The target is an IPT/TIG domain-containing protein from Glycomyces: MTQAQQRPGPNEDVAYQAPDINQASPESGREGDTITIRGNHLASVDKCTFQIGHDSRRGEIVHRGEDHQVKVRVPQGLPAGGGQILVSNGAGESNRLKFTVRS

The starting design is a 90-residue minibinder: SAELDRIMSKLLSDYRILRSMLDELEKELRENGPSEELVAKIEETKEAMKKYAPEIRYLAQNGMKGAGEIAKKFIAVYIALANLEDAAMN

In silico complex, binder last:
Amino acid sequence: MTQAQQRPGPNEDVAYQAPDINQASPESGREGDTITIRGNHLASVDKCTFQIGHDSRRGEIVHRGEDHQVKVRVPQGLPAGGGQILVSNGAGESNRLKFTVRS
Amino acid sequence: SAELDRIMSKLLSDYRILRSMLDELEKELRENGPSEELVAKIEETKEAMKKYAPEIRYLAQNGMKGAGEIAKKFIAVYIALANLEDAAMN
């Protein structure tokens, strides 16, 4: 079994694997705002989760199909505050990024 | 190796089954329109596809020719299912 995080070679860089994310722009937003999440393996993302404390809500995927970015809408019903976001595709869940919900 | 060939062969067979399921779901939306039952079927299919990730990763890790192409096929089906689910919700 390979022990390291797998990276495909140049001609095999397309992988059916969980996303990784490295940037949310902007890093904060209000309910209903559209944000752009950047990373890898994002073309098939179909779920975005926003978590503030114990509260978790699913954001709407506004635009998908690009490997390096996805646009999502900040959901209703979250308390304002610092929290995290992650995205999911058919292979699993991404790492988390800090994100702040503003009132 | 014989194990890698068997895994690839099964993935290709399962891909054909998934394509057929996708075609049937697309037909159901076209003929019957959006519905909660259709959304549930699509979501079930998307969930069932999660098991293929480790198998495809294993082929890629072992340098199997075509691992990237089979990954593209499964990704394309997943995207099509996600788009179909959006349409089935109205």

The site consists mostly of target loops, including Val14 to Tyr16, Ala43 to Val45, Arg64 and Asn89 to Ala91, together with Asp46 on a strand. The binder meets it with helix 2 and helix 3. Every structure and outcome here is a computed prediction, not a laboratory measurement. Each candidate is compared with the parent sequence, the best design up to that point.

## Candidate 1

On helix 3, binder Phe74 rests against target Tyr16, while binder Tyr78 hydrogen-bonds to target Asp46 and packs against Asn89 and Gly90. Would F74M with Y78F be an upgrade for predicted binding?

Result: Yes, an upgrade, and this becomes the parent sequence. The binder shifts, keeping these packing partners but losing the hydrogen bond. That bond appears dispensable, though either edit could explain the gain.

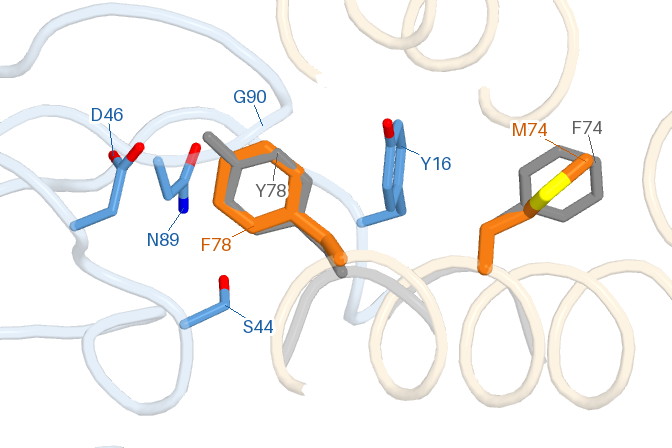
Y78F and F74M, old side chains in gray and new in orange, with target Tyr16, Asp46, Asn89 and Gly90 in blue. Only one of the repeated predictions is pictured each time, with dashes for its possible hydrogen bonds; only those that persist from model to model count as bonds in the text.

## Candidate 2

On helix 2, binder Met49 makes a backbone hydrogen bond to target Tyr16, and binder Ile56 packs against the same residue. With M49Q and I56Q, is predicted binding tightened or loosened?

Result: Loosened considerably. Gln56 hydrogen-bonds to the backbone of Tyr16, but Gln49 only grazes that residue, and binder Ala53 and Met74 lose it. Polar side chains probably make a poorer cradle for the ring.

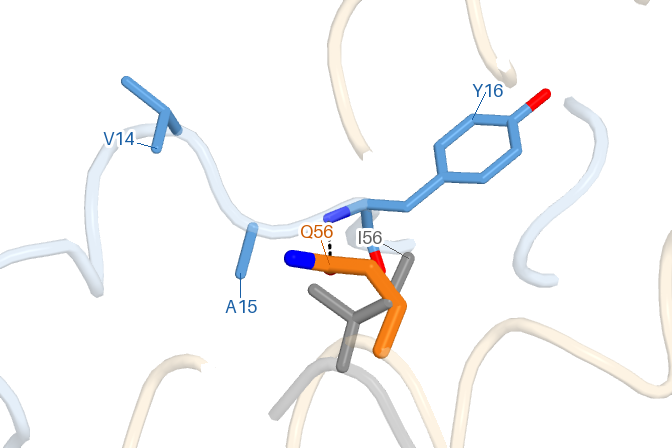
I56Q with target Val14, Ala15 and Tyr16.

## Candidate 3

Binder Ala82, on helix 3, only brushes target Asp46 and Arg64. Does A82R make the binder stickier in the prediction?

Result: No, about equally sticky, so the edit is set aside. Arg82 hydrogen-bonds to the target backbone at Ala43 and Val45. However, it sits near the positive Arg64, and binder Asn83 loses its hydrogen bond there, so gains and costs may cancel.

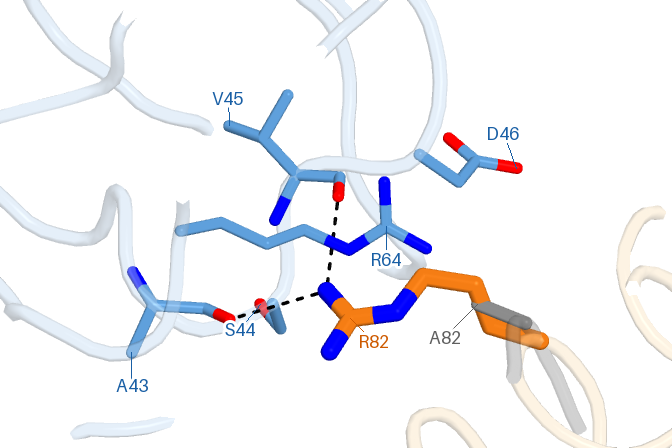
A82R with target Ala43, Val45, Asp46 and Arg64.

## Candidate 4

Binder Arg57, on helix 2, has no lasting target contact, and Ala82 still skims target Asp46 and Arg64. Suppose someone swaps in R57Q and A82R. Is that a predicted upgrade?

Result: Yes, and both edits enter the parent sequence. Arg82 repeats its backbone bonds, while Gln57 just grazes target Gln17. Since A82R alone is neutral, R57Q seems to matter, alone or in combination, though its contacts do not show why.

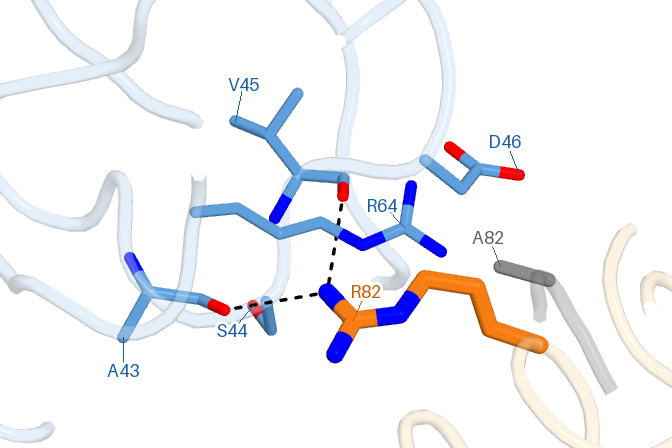
A82R with target Ala43 to Asp46 and Arg64.

## Candidate 5

Binder Gln57 lightly touches target Gln17, and binder Arg82 bonds to the backbone of target Ala43 and Val45. Do Q57L and R82S tighten or loosen modelled binding?

Result: They loosen it, by the look of it. Leu57 brushes target Asn11, and Ser82 loses the backbone bonds, although binder Asn83 regains Arg64. Serine is probably too short to reach, but Leu57 may also contribute.

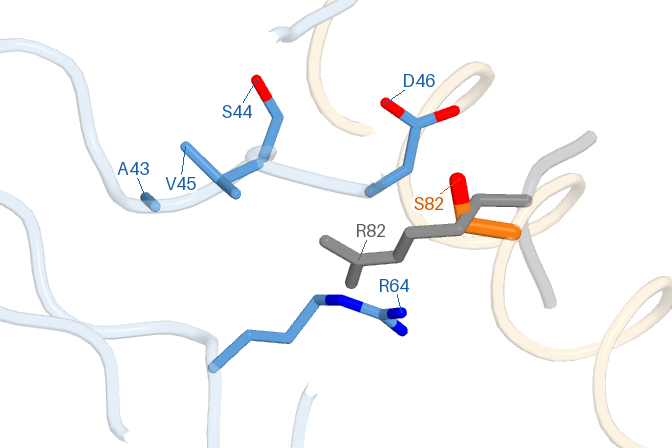
R82S with target Ala43, Val45, Asp46 and Arg64.

## Candidate 6

Binder Gln57 skims target Gln17, while binder Phe78 lies against target Ser44, Asp46, Asn89 and Gly90. Are Q57L and F78Y predicted to make the binder stickier?

Result: No, much less sticky. Tyr78 hydrogen-bonds to Asp46, but its packing against Ser44 goes, as does that of binder Lys46 against target Asp46. Leu57 makes little contact, and this pair cannot separate the two effects.

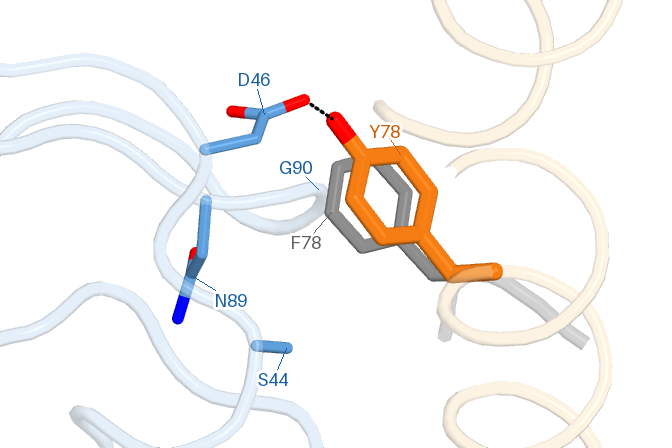
F78Y with target Ser44, Asp46, Asn89 and Gly90.

## Candidate 7

Binder Ile75, on helix 3, packs against target Ala15 and Tyr16. Would swapping in I75K be an upgrade for computed binding?

Result: Yes, a large one, and it joins the parent sequence. Lys75 lies along target Ala15 and Ser44 and forms a salt bridge with Asp67. As the binder shifts, its Gln57 settles against target Asn11. Lysine likely suits this spot because its carbon chain packs while its charged tip reaches the acid.

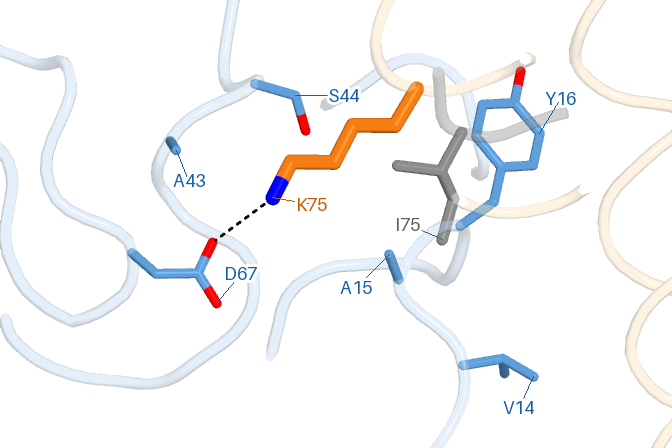
I75K with target Ala15, Tyr16, Ser44 and Asp67.

## Candidate 8

Binder Met49 packs against target Tyr16 and bonds to it through the backbone, while binder Ala53 touches target Tyr16 and Ala91. With M49N and A53M, does predicted binding tighten or loosen?

Result: It loosens sharply. Met53 keeps both partners, but Asn49 hardly reaches Tyr16, and binder Tyr52 and Ile56 lose it. Lost nonpolar surface at 49 or added bulk at 53 may disturb the cradle.

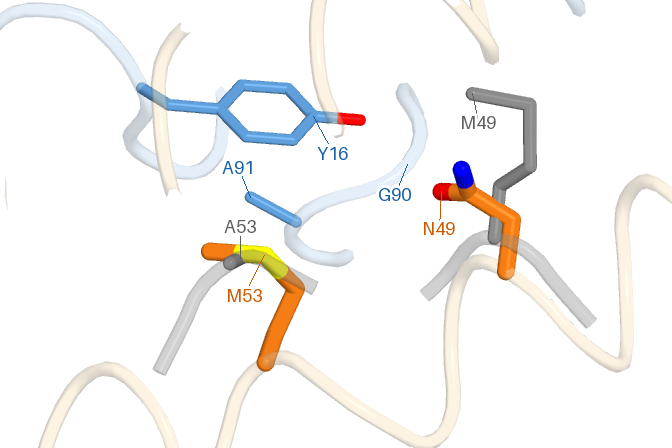
A53M and M49N with target Tyr16, Gly90 and Ala91.

## Candidate 9

Binder Phe78 sits among target Ser44, Asp46, Asn89 and Gly90. Does F78Y by itself make the modelled binder stickier?

Result: No, far less sticky. Tyr78 gains a hydrogen bond to Asp46 and stops packing against Ser44. This isolates the hydroxyl, which may crowd the pocket or cost more to strip of water than its bond repays.

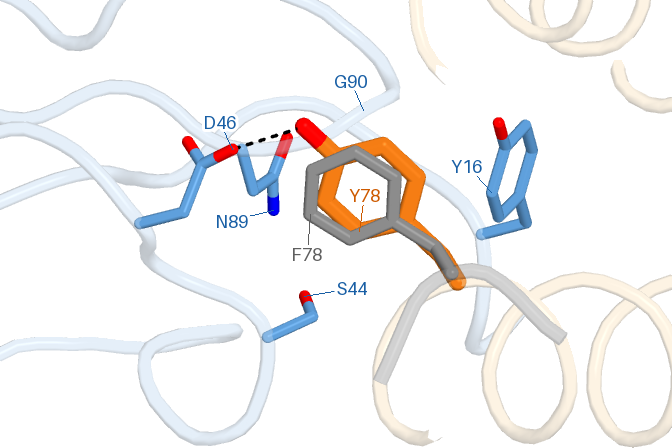
F78Y with target Tyr16, Ser44, Asp46, Asn89 and Gly90.

## Candidate 10

Binder Tyr52 leans on target Tyr16, and binder Lys75 pairs with target Asp67. Suppose Y52L and K75L go in. Is that an upgrade in the prediction?

Result: No, a steep downgrade. Leu75 packs against target Ala15 and Tyr16 but cannot form the salt bridge, and Leu52 scarcely meets Tyr16. Both losses plausibly count.

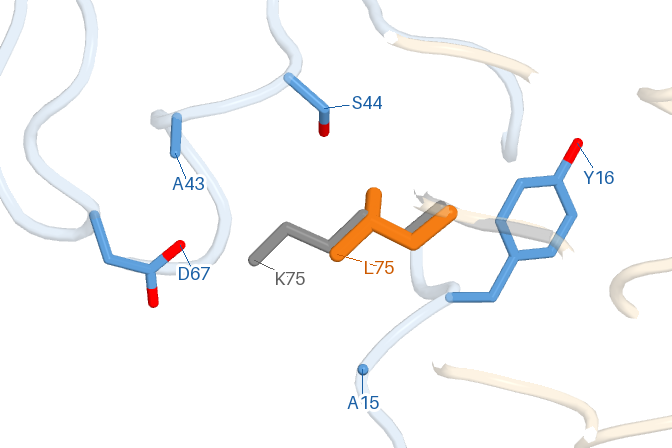
K75L with target Ala15, Tyr16, Ser44 and Asp67.

## Candidate 11

Binder Gln57 now hydrogen-bonds to target Asn11, and binder Ala71, on helix 3, nestles against target Ala15 and Tyr16. Do Q57N and A71Y tighten or loosen expected binding?

Result: They loosen it greatly, and the binder has no reliable placement. Tyrosine may be too large for the space at 71, or asparagine too short to reach Asn11.

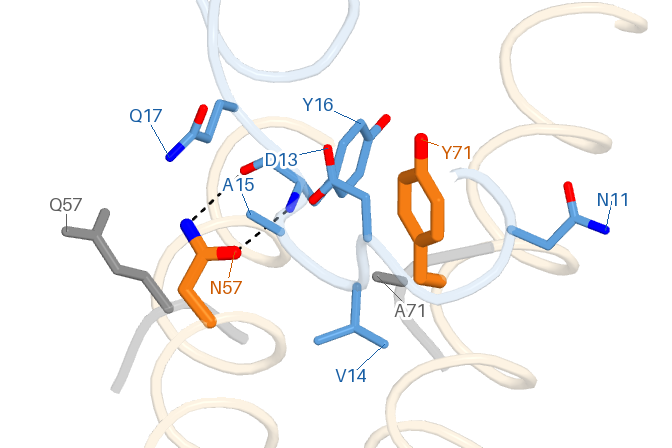
A71Y and Q57N with target Asn11, Ala15 and Tyr16.

## Candidate 12

Binder Phe78 packs against target Ser44, Asp46, Asn89 and Gly90, and binder Arg82 holds the backbone of target Ala43 and Val45. Do F78H and R82N make the binder stickier, as computed?

Result: No, much less sticky. His78 hydrogen-bonds to target Tyr16 and Asp46 but leaves Asn89 and Gly90, while Asn82 bonds to Ser44 and Arg64 instead. The new polar contacts apparently cannot replace the old fit.

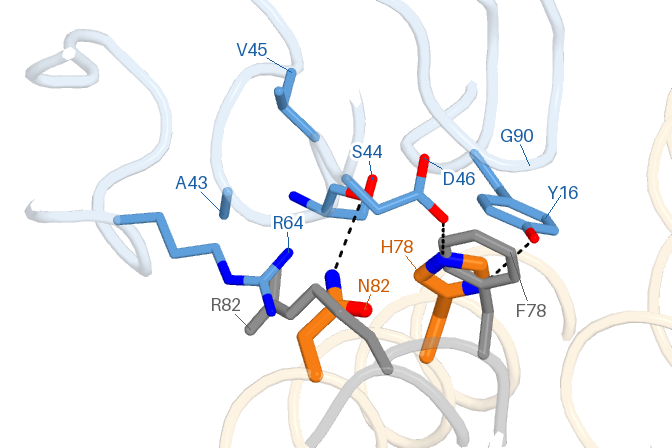
F78H and R82N with target Tyr16, Ser44, Asp46 and Arg64.

## Candidate 13

Binder Ala71 sits against target Ala15 and Tyr16, and binder Arg82 bonds to target Ala43 and Val45. Would A71L with R82K be a predicted upgrade?

Result: No, a major downgrade, with no trustworthy binding arrangement. Leucine may crowd the target loop, and lysine keeps the charge but lacks arginine's branched hydrogen-bonding tip.

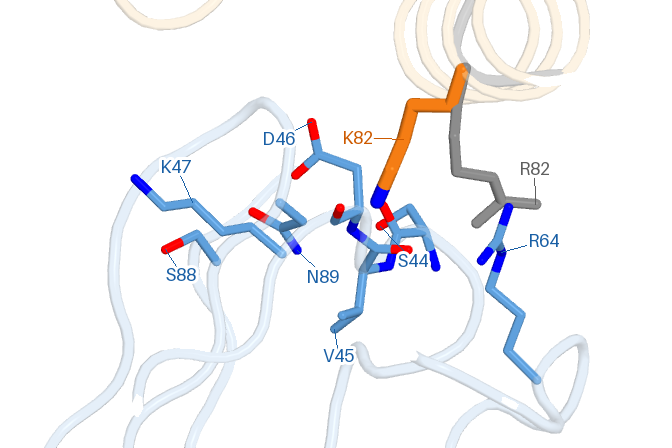
R82K laid onto the parent pose, with target Val45, Asp46 and Arg64.

## Candidate 14

Binder Lys75 forms its salt bridge with target Asp67, while binder Asn83, on helix 3, grazes target Arg64. With K75T and N83E, is modelled binding tightened or loosened?

Result: Loosened, by the look of it. Thr75 only skims target Ala15, Tyr16 and Ser44, and Glu83 finds no stable partner. The missing salt bridge is a likely contributor.

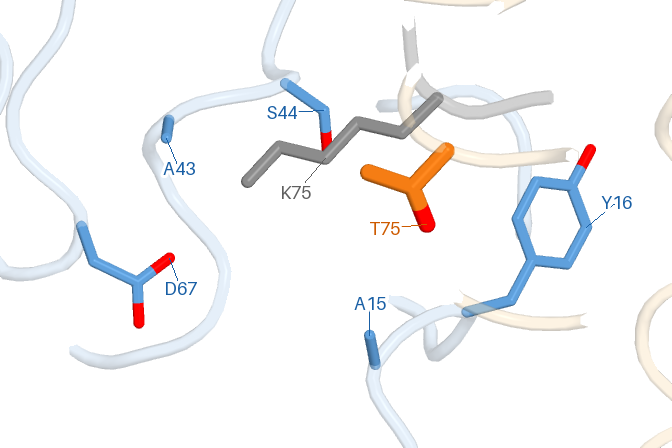
K75T with target Ala15, Tyr16, Ser44 and Asp67.

## Candidate 15

Binder Tyr52 and Ile56 both press on target Tyr16. Are Y52F and I56D expected to make the binder stickier?

Result: No, far less sticky, and its position becomes uncertain. Burying a charged aspartate beside the ring seems the likelier problem, though neither edit is tested alone.

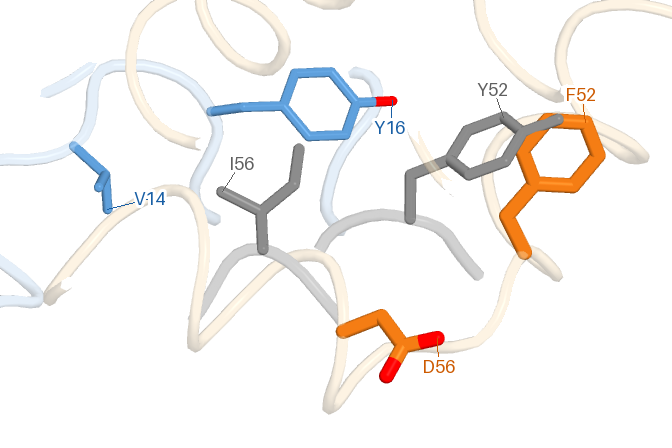
I56D and Y52F laid onto the parent pose, with target Val14 and Tyr16.

## Candidate 16

Binder Met74 packs against target Tyr16, and binder Asn83 brushes target Arg64. Suppose someone swaps in M74R and N83F. Does predicted binding get an upgrade?

Result: No, a severe downgrade, and no dependable complex emerges. A charge in the largely nonpolar surroundings of Tyr16 may be costly, but Phe83 cannot be ruled out.

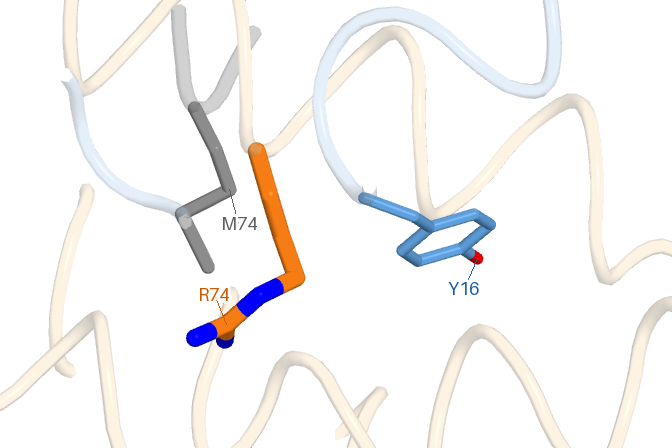
M74R with target Tyr16.

## Candidate 17

Binder Ala53 fits against target Tyr16 and Ala91, and binder Arg82 bonds to target Ala43 and Val45. Do A53F and R82Y tighten or loosen computed binding?

Result: They loosen it greatly, leaving the placement unresolved. Phenylalanine may overfill the gap at 53, and tyrosine is unlikely to reproduce arginine's backbone bonds.

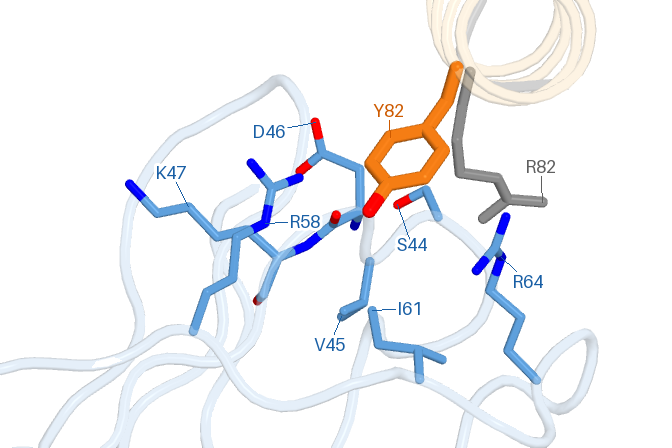
R82Y laid onto the parent pose, with target Val45, Asp46 and Arg64.

## Candidate 18

Binder Lys72, on helix 3, makes only glancing contact with target Ala15. Does K72T make the binder stickier in the prediction?

Result: No, about equally sticky, and the parent sequence stays. Thr72 touches Ala15 just as lightly, and binder Gln57 stops packing against target Asn11. Position 72 probably contributes little.

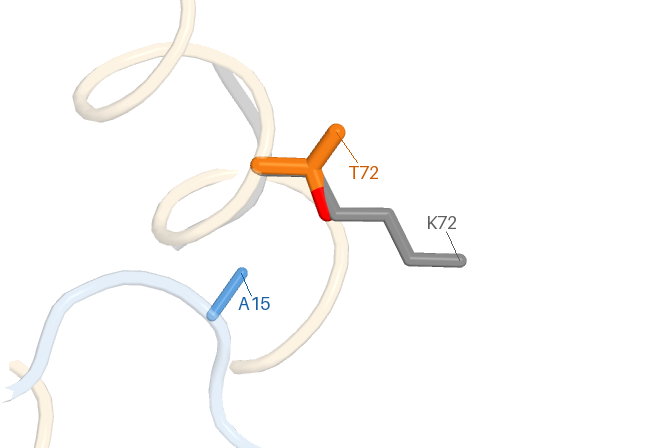
K72T with target Ala15.

## Candidate 19

Binder Met74 rests on target Tyr16, and binder Ile79, on helix 3, on target Ser44. Would M74W with I79V be an upgrade for modelled binding?

Result: No, a large downgrade. Both keep their partners, but binder Tyr52 loses Tyr16 and Phe78 loses Ser44. Tryptophan's bulk or valine's shorter reach may unsettle these neighbours.

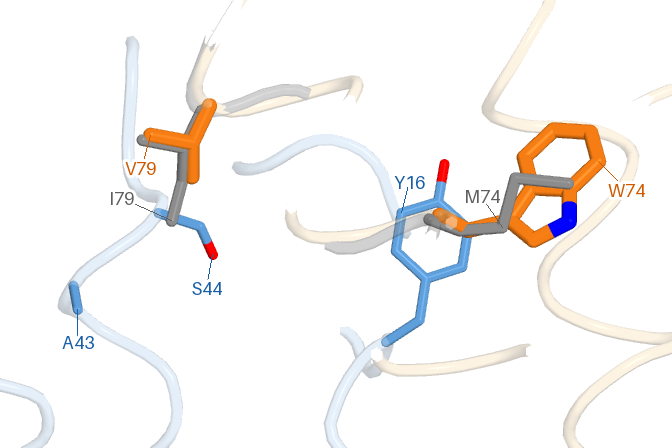
I79V and M74W with target Tyr16, Ala43 and Ser44.

## What the target wants

The best design is candidate 7, which carries R57Q, F74M, I75K, Y78F and A82R. It is predicted to bind far better than the starting design, with a confidently modelled interface.

Its sequence is: SAELDRIMSKLLSDYRILRSMLDELEKELRENGPSEELVAKIEETKEAMKKYAPEIQYLAQNGMKGAGEIAKKMKAVFIALRNLEDAAMN

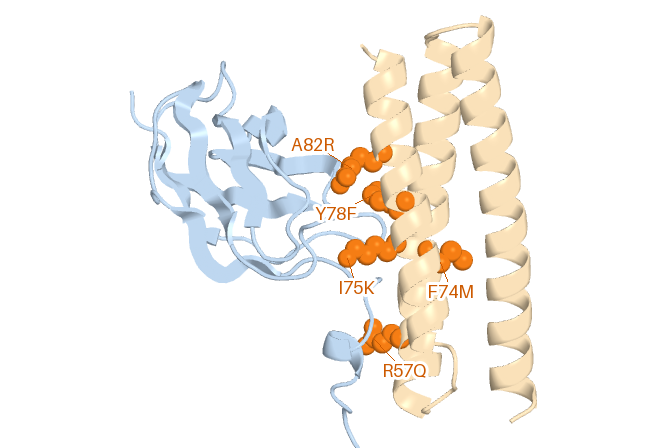
The final complex, with the target in pale blue, the binder in pale orange and the changed side chains as orange spheres.

The predictions favor a close, largely nonpolar cradle for target Tyr16, built from binder Met49, Tyr52, Ala53, Ile56, Ala71 and Met74. Paired edits that add polarity here, or bulk at 53, 71 or 74, all fare poorly, though individual blame is uncertain.

The clearest computed preferences are lysine at binder position 75, which reaches target Asp67, and phenylalanine over tyrosine at 78, against target Ser44, Asp46, Asn89 and Gly90. Binder Gln57, at target Asn11, and Arg82, at the backbone of Ala43 and Val45, are favored as a pair. Salt bridges from binder Lys46 to target Asp46 and from binder Asp86 to target Arg64 persist but go untested.

The predictions argue against crowding Tyr16, removing the charge at 75, or trading snug packing for an extra hydrogen bond.